# Minibinder edits against a Bdellovibrio metalloproteinase domain-containing protein

The target is a metalloproteinase domain-containing protein from Bdellovibrio, possibly a single domain of it.

Target sequence: MLMSFVFSTQAFASAFDSLNDQKLQEQALTLLEQNAASMRLTGDVRAEEKLTEILAKVQAYNDEILTRLSEGQDLENMTSAVSHTDTKCSIDQGGKSAVCNLLISYRPLGETNVRFHVDLDDAGNAVGISNTADITRGD

Starting binder sequence: ETAKEAIKEVFEYFKELKKLSKEKNEEAKEEAEKILVRILEIAEKALKKGGEEKEAEKLEFLLNYAKRRYLRLIQ

Co-folded model of the target and the binder:
């Protein structure tokens, strides 16, 4: 049933090129999720706020989208507080670390940015994460 | 294929990709790669047709989420 095997091969190569552009960001997010409970928040931190609670809101957003799509529903009038997320990492001079920002947008407005640092190996893979994350907010 | 039909098809492939992401073996990686390619083909075809902006956003979300699952599998 592979009517266009040549086209499938080209799409496969394109998918891998796109994944390389996202690799550091996904590695960094994985480290953030794995270490969230032990990391200390700095910056514009609300009383008793924990990184795990911030990330749980992102997970709830993703879960609501998946539930609605599985039921054939649209994404209007979602109940999740989060409306959008974006992650960007910038490799520091020297190539040994990167600064990553997880931007979380809320309904009806407001933003939280989680800024954190990861350590890179010689291949540019994120292999370690700092013990702090800095919070900034936009209202 | 309409954007709505594409979303349904992509979602079914995504569910399989999610199951595979819990397995850490070469057979799961190979199958996940085939599934990711198929998701990309379906999404690209539907997005190329154009149409409803909100349906396109759903496809983009599913595509990015599928990429994340694949990346976690090969990690």

All structures and binding effects described here are computed predictions; none has been measured.

## The third helix and its neighbours

The first mutant changes binder lysine 67 to leucine, arginine 72 to lysine and glutamine 75 to leucine. The starting design, which is the initial reference, cannot be placed reliably on the target, so the old residues have no assignable contacts. The mutant scores below it. Its placement is also uncertain, and contacts offer no explanation.

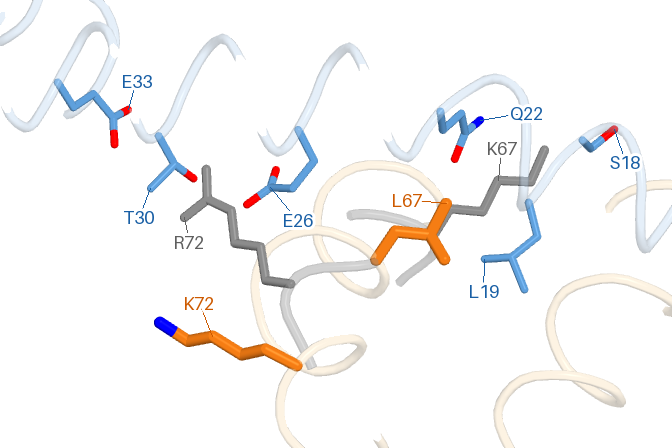
Lysine 67 to leucine and arginine 72 to lysine, with old side chains in gray, new ones in orange and target residues, including Leu19, Gln22, Glu26 and Glu33, in blue. In every panel, a dashed line is a polar contact in that particular model; only those that persist from model to model count as bonds in the text.

Again from the unplaced starting design, a mutant changes phenylalanine 11 to tyrosine in helix 1 and tyrosine 65 to phenylalanine in helix 3. Computed binding goes up sharply, and this becomes the reference. A defined pose emerges, with binder Tyr11 against target Leu69 and Gly72, and binder Phe65 against target Ile65, Leu66 and Leu69. Removing a hydroxyl plausibly suits that nonpolar patch, although neither edit is tested alone.

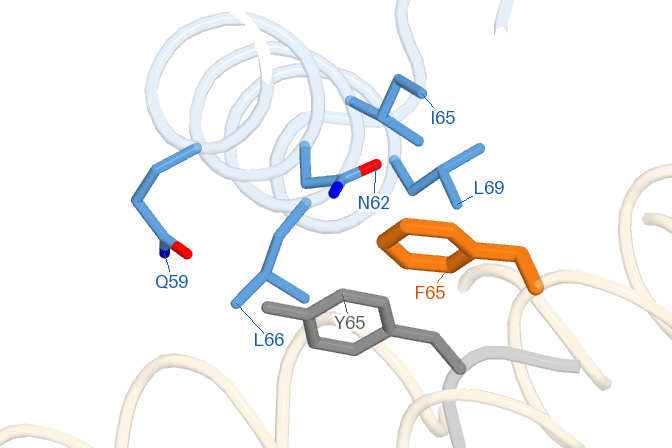
Tyrosine 65 to phenylalanine, with target Asn62, Ile65, Leu66 and Leu69.

The next edits are glutamate 41 to methionine in helix 2 and arginine 68 to threonine in helix 3. Binder Glu41 grazes target Ser8 and Phe12, while Arg68 lies against target Glu26 and hydrogen-bonds to target Asn62. The mutant scores far below the reference. It has no reliable pose, perhaps because threonine cannot reach arginine's polar partners, though the methionine may contribute.

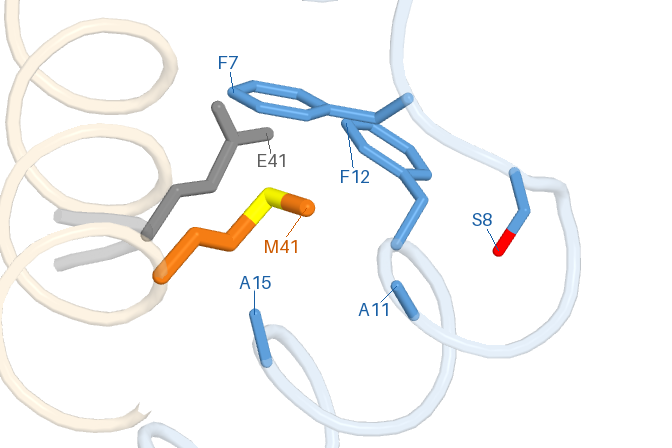
Glutamate 41 to methionine, with target Ser8, Ala11 and Phe12.

Another mutant pairs phenylalanine 61 to methionine with asparagine 64 to arginine in helix 3. The phenylalanine covers target Ile65 and Leu75, and the asparagine hydrogen-bonds to target Gln22. By the model, the mutant is much less likely to bind. The binder shifts, Met61 retains only target Ile65, and Arg64 finds no lasting partner. Both the broad ring and the short amide may fit better than their replacements.

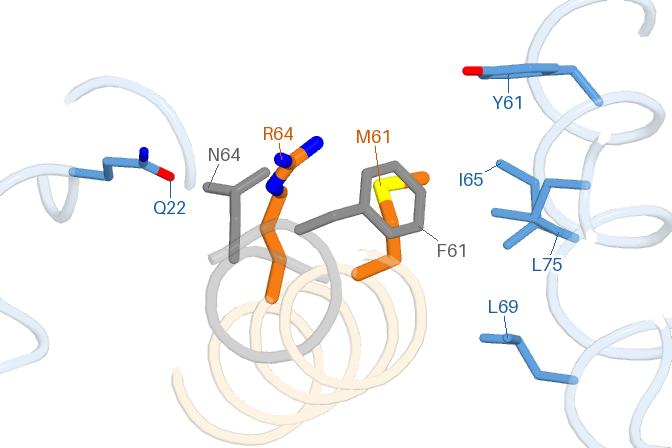
Phenylalanine 61 to methionine and asparagine 64 to arginine, with target Gln22, Ile65 and Leu75.

## Around target Leu66, Leu69 and Ser70

In helix 1, phenylalanine 14 to histidine accompanies lysine 18 to arginine. Binder Phe14 rests on target Leu66 and Leu69; Lys18 hydrogen-bonds to target Thr67 and touches target Ser70. Computed binding goes down. In an altered pose, His14 only brushes target Leu66 and Arg18 makes no stable contact. A more polar ring is probably a poorer partner for the leucines.

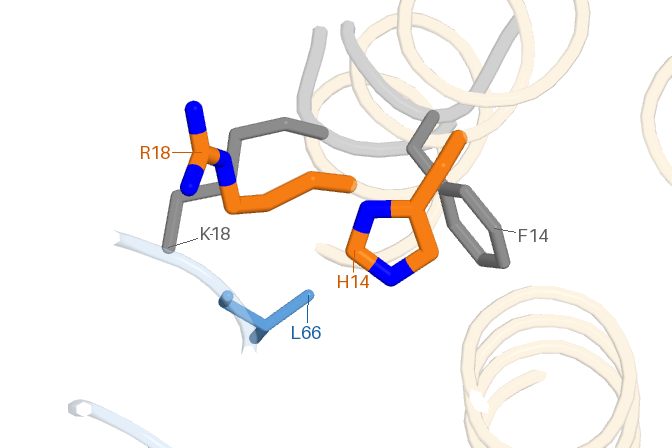
Phenylalanine 14 to histidine and lysine 18 to arginine, with target Leu66 and the reference overlaid on the mutant's pose.

A single edit, phenylalanine 14 to glutamine, replaces the same ring over target Leu66 and Leu69. This mutant scores far below the reference. The pose moves and Gln14 scarcely reaches target Leu66, suggesting that the position needs nonpolar bulk that an amide cannot supply.

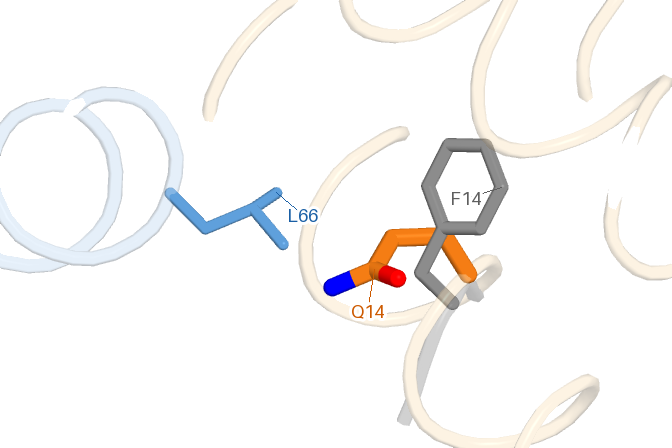
Phenylalanine 14 to glutamine, with target Leu66 and the reference overlaid on the mutant's pose.

Phenylalanine 14 to isoleucine is then combined with tyrosine 70 to tryptophan, altering that leucine contact and a helix 3 ring that lies on target Phe16 and Leu19. Computed binding drops steeply, and no dependable pose remains. Both replacements are hydrophobic, so shape probably matters at one or both positions.

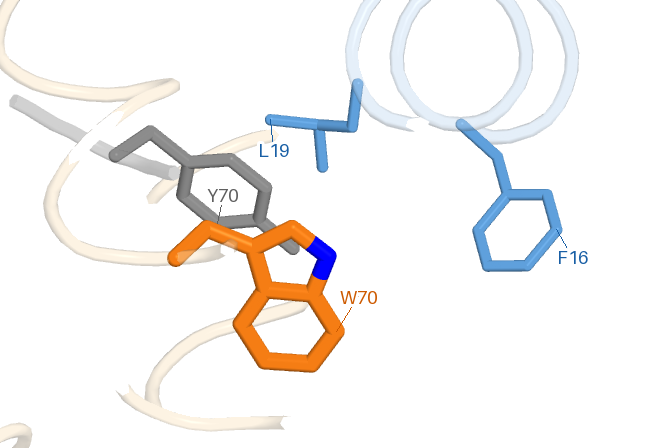
Tyrosine 70 to tryptophan, with target Phe16 and Leu19.

The next mutant changes lysine 15 to leucine and leucine 62 to alanine, at binder positions touching target Ser70 and Leu69, respectively. The model rates it much less likely to bind. Leu15 still meets target Ser70, but Ala62 loses its contact, and binder Lys18 and Arg72 lose hydrogen bonds. Alanine may be too short to cover target Leu69, although its effect is not isolated.

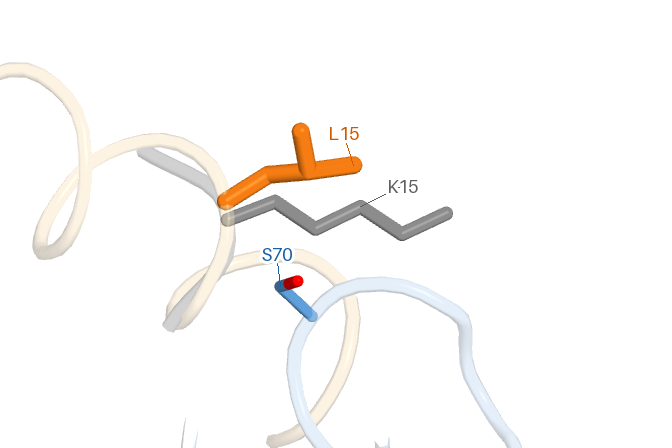
Lysine 15 to leucine, with target Ser70 and the reference overlaid on the mutant's pose.

One edit in each helix follows: leucine 17 to tyrosine, lysine 45 to glutamate and leucine 63 to alanine. None of the old residues consistently touches the target. The mutant scores above the reference, and all three edits are carried forward. Tyr17 reaches target Leu66 in place of binder Phe14, while Glu45 and Ala63 remain unengaged. Binder Arg68 gains a salt bridge to target Glu26, and binder Arg72 loses its hydrogen bond to target Thr30. Tyrosine's longer reach is a plausible cause of the gain, but the other edits could act indirectly.

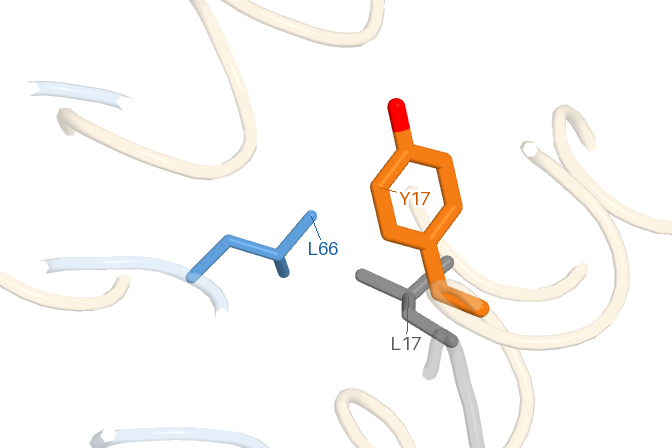
Leucine 17 to tyrosine, with target Leu66.

Phenylalanine 65 to tryptophan comes with glutamine 75 to methionine. Binder Phe65 sits on target Ile65, Leu66 and Leu69; the terminal Gln75 touches target Gln27 and hydrogen-bonds to the target's Thr30 and Glu26 backbone. Computed binding goes down by a wide margin. Trp65 keeps the same partners, while Met75 lies against target Gln27 and Thr30 without hydrogen bonds. Those missing bonds, or a poorer fit of the larger ring, could account for the loss.

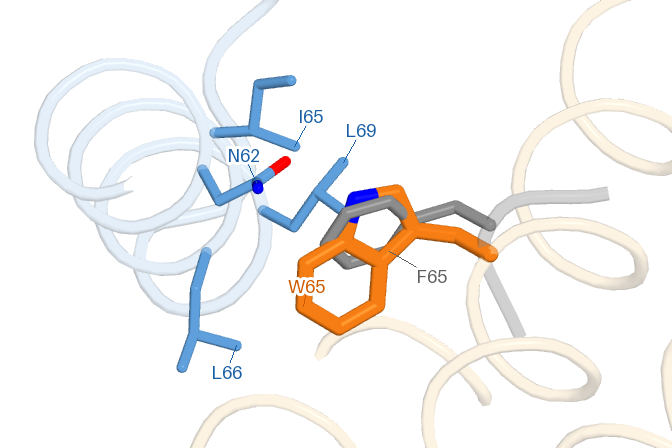
Phenylalanine 65 to tryptophan, with target Asn62, Ile65, Leu66 and Leu69.

Leucine 62 to methionine, on its own, alters a helix 3 contact with target Leu69. This mutant is more likely to bind, by the model, and becomes the reference. Met62 has the same partner, so the contacts do not explain the gain. A longer, flexible nonpolar chain may simply settle better there.

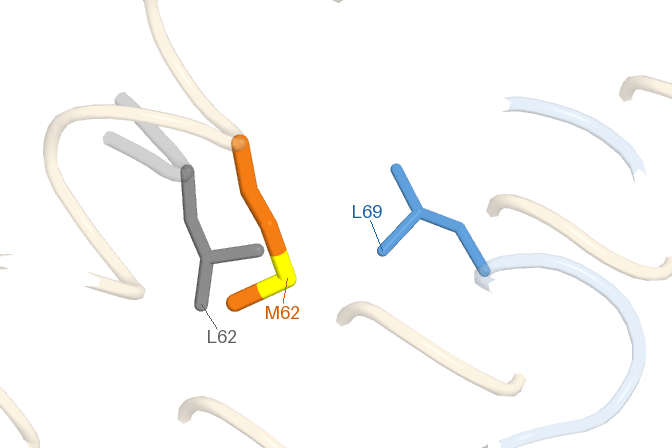
Leucine 62 to methionine, with target Leu69.

## The second helix and target Phe16

In helix 2, a mutant changes valine 37 to lysine, glutamate 44 to aspartate and lysine 48 to serine. Binder Val37 contacts target Phe16, Glu44 skims target Ala15, and Lys48 has no regular partner. It scores about level with the reference, which is retained. None of the new residues engages the target, and binder Arg68 loses its salt bridge. The valine contact therefore seems dispensable.

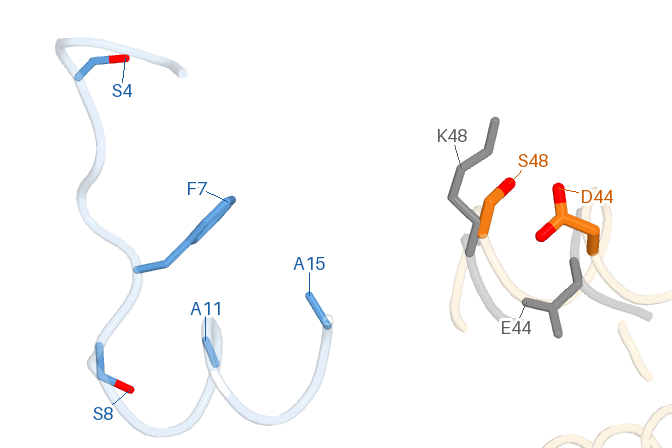
Glutamate 44 to aspartate and lysine 48 to serine, with target Phe7, Ser8, Ala11 and Ala15.

Glutamate 44 to leucine alone replaces the glancing contact with target Ala15. Computed binding is essentially unchanged, and the edit is not kept. Leu44 nestles against target Phe12, Ala15 and Phe16, while binder Gln75 loses its packing against target Thr30. These changes may offset each other, or this patch may contribute little.

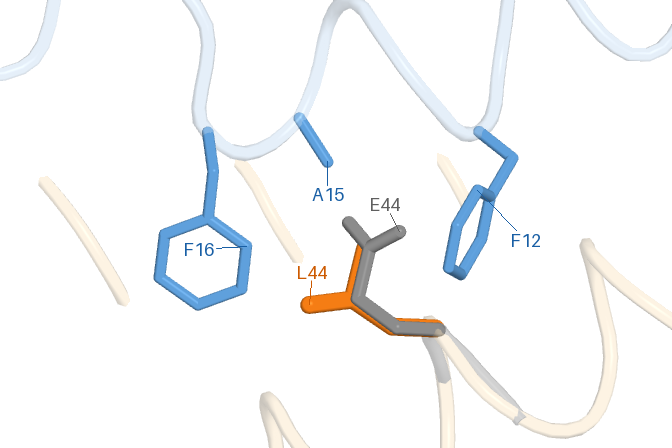
Glutamate 44 to leucine, with target Phe12, Ala15 and Phe16 and the reference overlaid on the mutant's pose.

## The target-facing side of the third helix

The next mutant combines lysine 15 to tyrosine, tyrosine 70 to isoleucine and glutamine 75 to alanine. The lysine touches target Ser70, the tyrosine covers target Leu19, and the glutamine hydrogen-bonds to target Thr30 and the Glu26 backbone. It scores far below the reference and cannot be placed with confidence. Loss of the ring at 70 or the terminal amide may be responsible, but the edits cannot be separated.

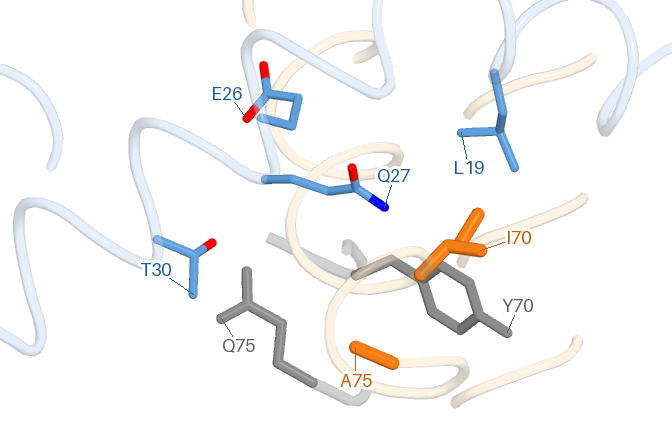
Glutamine 75 to alanine and tyrosine 70 to isoleucine, with target Leu19, Glu26, Gln27 and Thr30.

Glutamate 44 to valine and lysine 48 to asparagine join leucine 71 to lysine. The first two positions make little or no contact, whereas binder Leu71 sits among target Leu19, Gln22, Lys23 and Glu26. Binding becomes far less likely, by the model, and the pose is uncertain. Since positions 44 and 48 tolerate other edits, the likeliest cause is a positive charge in leucine's packed site beside target Lys23.

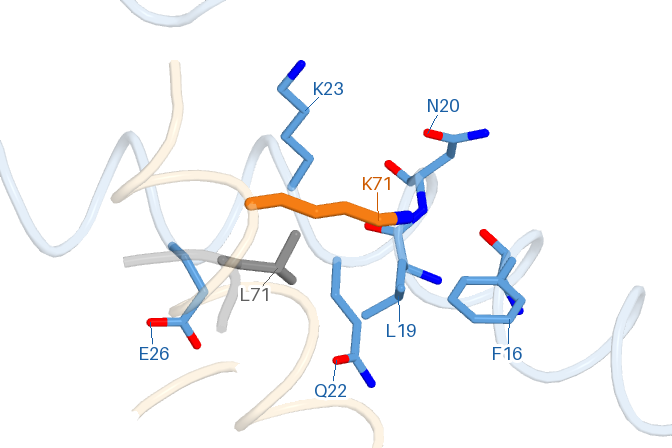
Leucine 71 to lysine, overlaid on the reference pose, with target Leu19, Gln22, Lys23 and Glu26.

Another mutant changes valine 37 to serine, glutamate 44 to isoleucine and phenylalanine 61 to asparagine. The valine meets target Phe16, the glutamate grazes target Ala15, and the ring covers target Ile65 and Leu75. Computed binding falls sharply. No new side chain holds a contact; binder Tyr17 also leaves target Leu66, and binder Phe65 leaves target Leu69. Removing the ring is the most plausible cause, consistent with the earlier methionine mutant at 61.

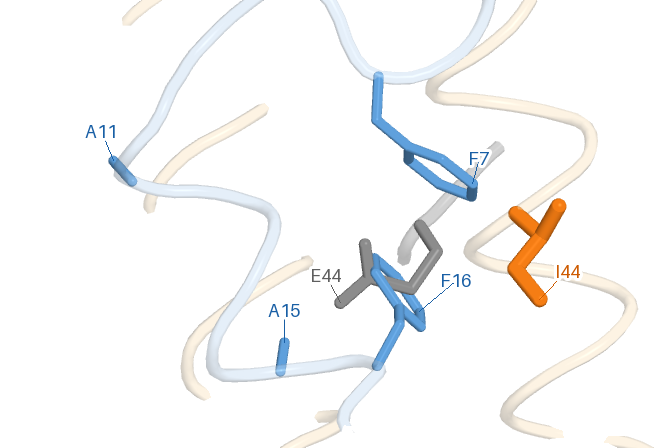
Glutamate 44 to isoleucine, with target Phe7, Ala11, Ala15 and Phe16.

Phenylalanine 65 to methionine is paired with arginine 68 to histidine. Binder Phe65 contacts target Asn62, Ile65, Leu66 and Leu69, while binder Arg68 forms a salt bridge with target Glu26 and a hydrogen bond with target Asn62. The mutant scores far below the reference. In a shifted pose, Met65 keeps only target Ile65 and Leu69, and His68 hydrogen-bonds to target Glu26 but lacks the salt bridge and the bond to Asn62. Reduced nonpolar coverage and a shorter, mostly neutral side chain may both contribute.

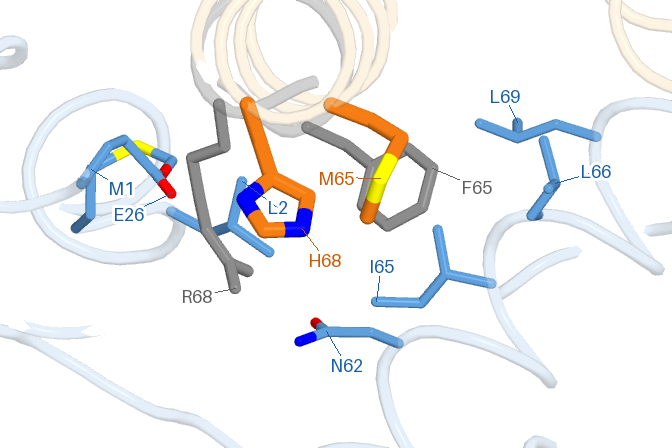
Phenylalanine 65 to methionine and arginine 68 to histidine, with target Glu26, Asn62, Ile65, Leu66 and Leu69.

## The whole interface

The best design is the reference established by leucine 62 to methionine. It also carries Tyr11, Tyr17, Glu45, Ala63 and Phe65, and scores far above the start.

Final binder sequence: ETAKEAIKEVYEYFKEYKKLSKEKNEEAKEEAEKILVRILEIAEEALKKGGEEKEAEKLEFMANFAKRRYLRLIQ

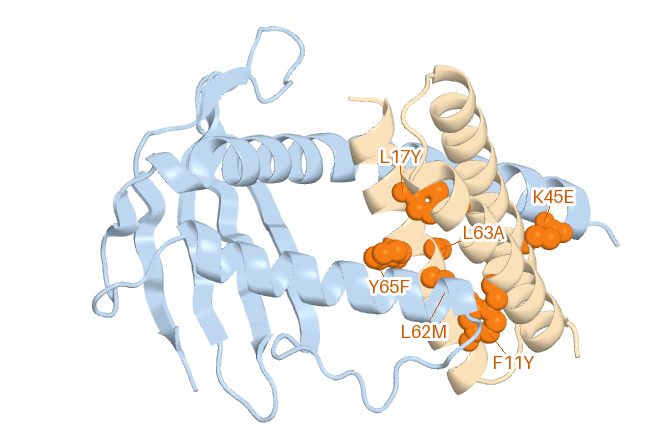
The final complex, with the target in pale blue, the binder in pale orange and side chains that differ from the start as orange spheres.

The predictions favor broad nonpolar coverage of target Ile65, Leu66, Leu69 and Leu75. The binder supplies it with phenylalanines at 14, 61 and 65, tyrosines at 11 and 17, and methionine at 62. Single edits support the choices at 14 and 62; the others rest on combined edits. Binder Tyr70 and Leu71 form a second hydrophobic contact around target Leu19.

Around these patches, the favored design has polar side chains of suitable reach. Binder Arg68 and Arg72 pair with target Glu26, and Arg72 also with target Glu33. Binder Lys18, Asn64, Lys67 and Gln75 hydrogen-bond to target Thr67, Gln22, Ser18 and Thr30, respectively.

The predictions disfavor mutants that put polar, charged or much smaller residues at the main nonpolar contacts, replace these phenylalanines or Tyr70, or remove Arg68 or Gln75. Helix 2 accepts some edits at 37, 44 and 48, but extra hydrophobic contact at 44 brings no predicted gain in binding.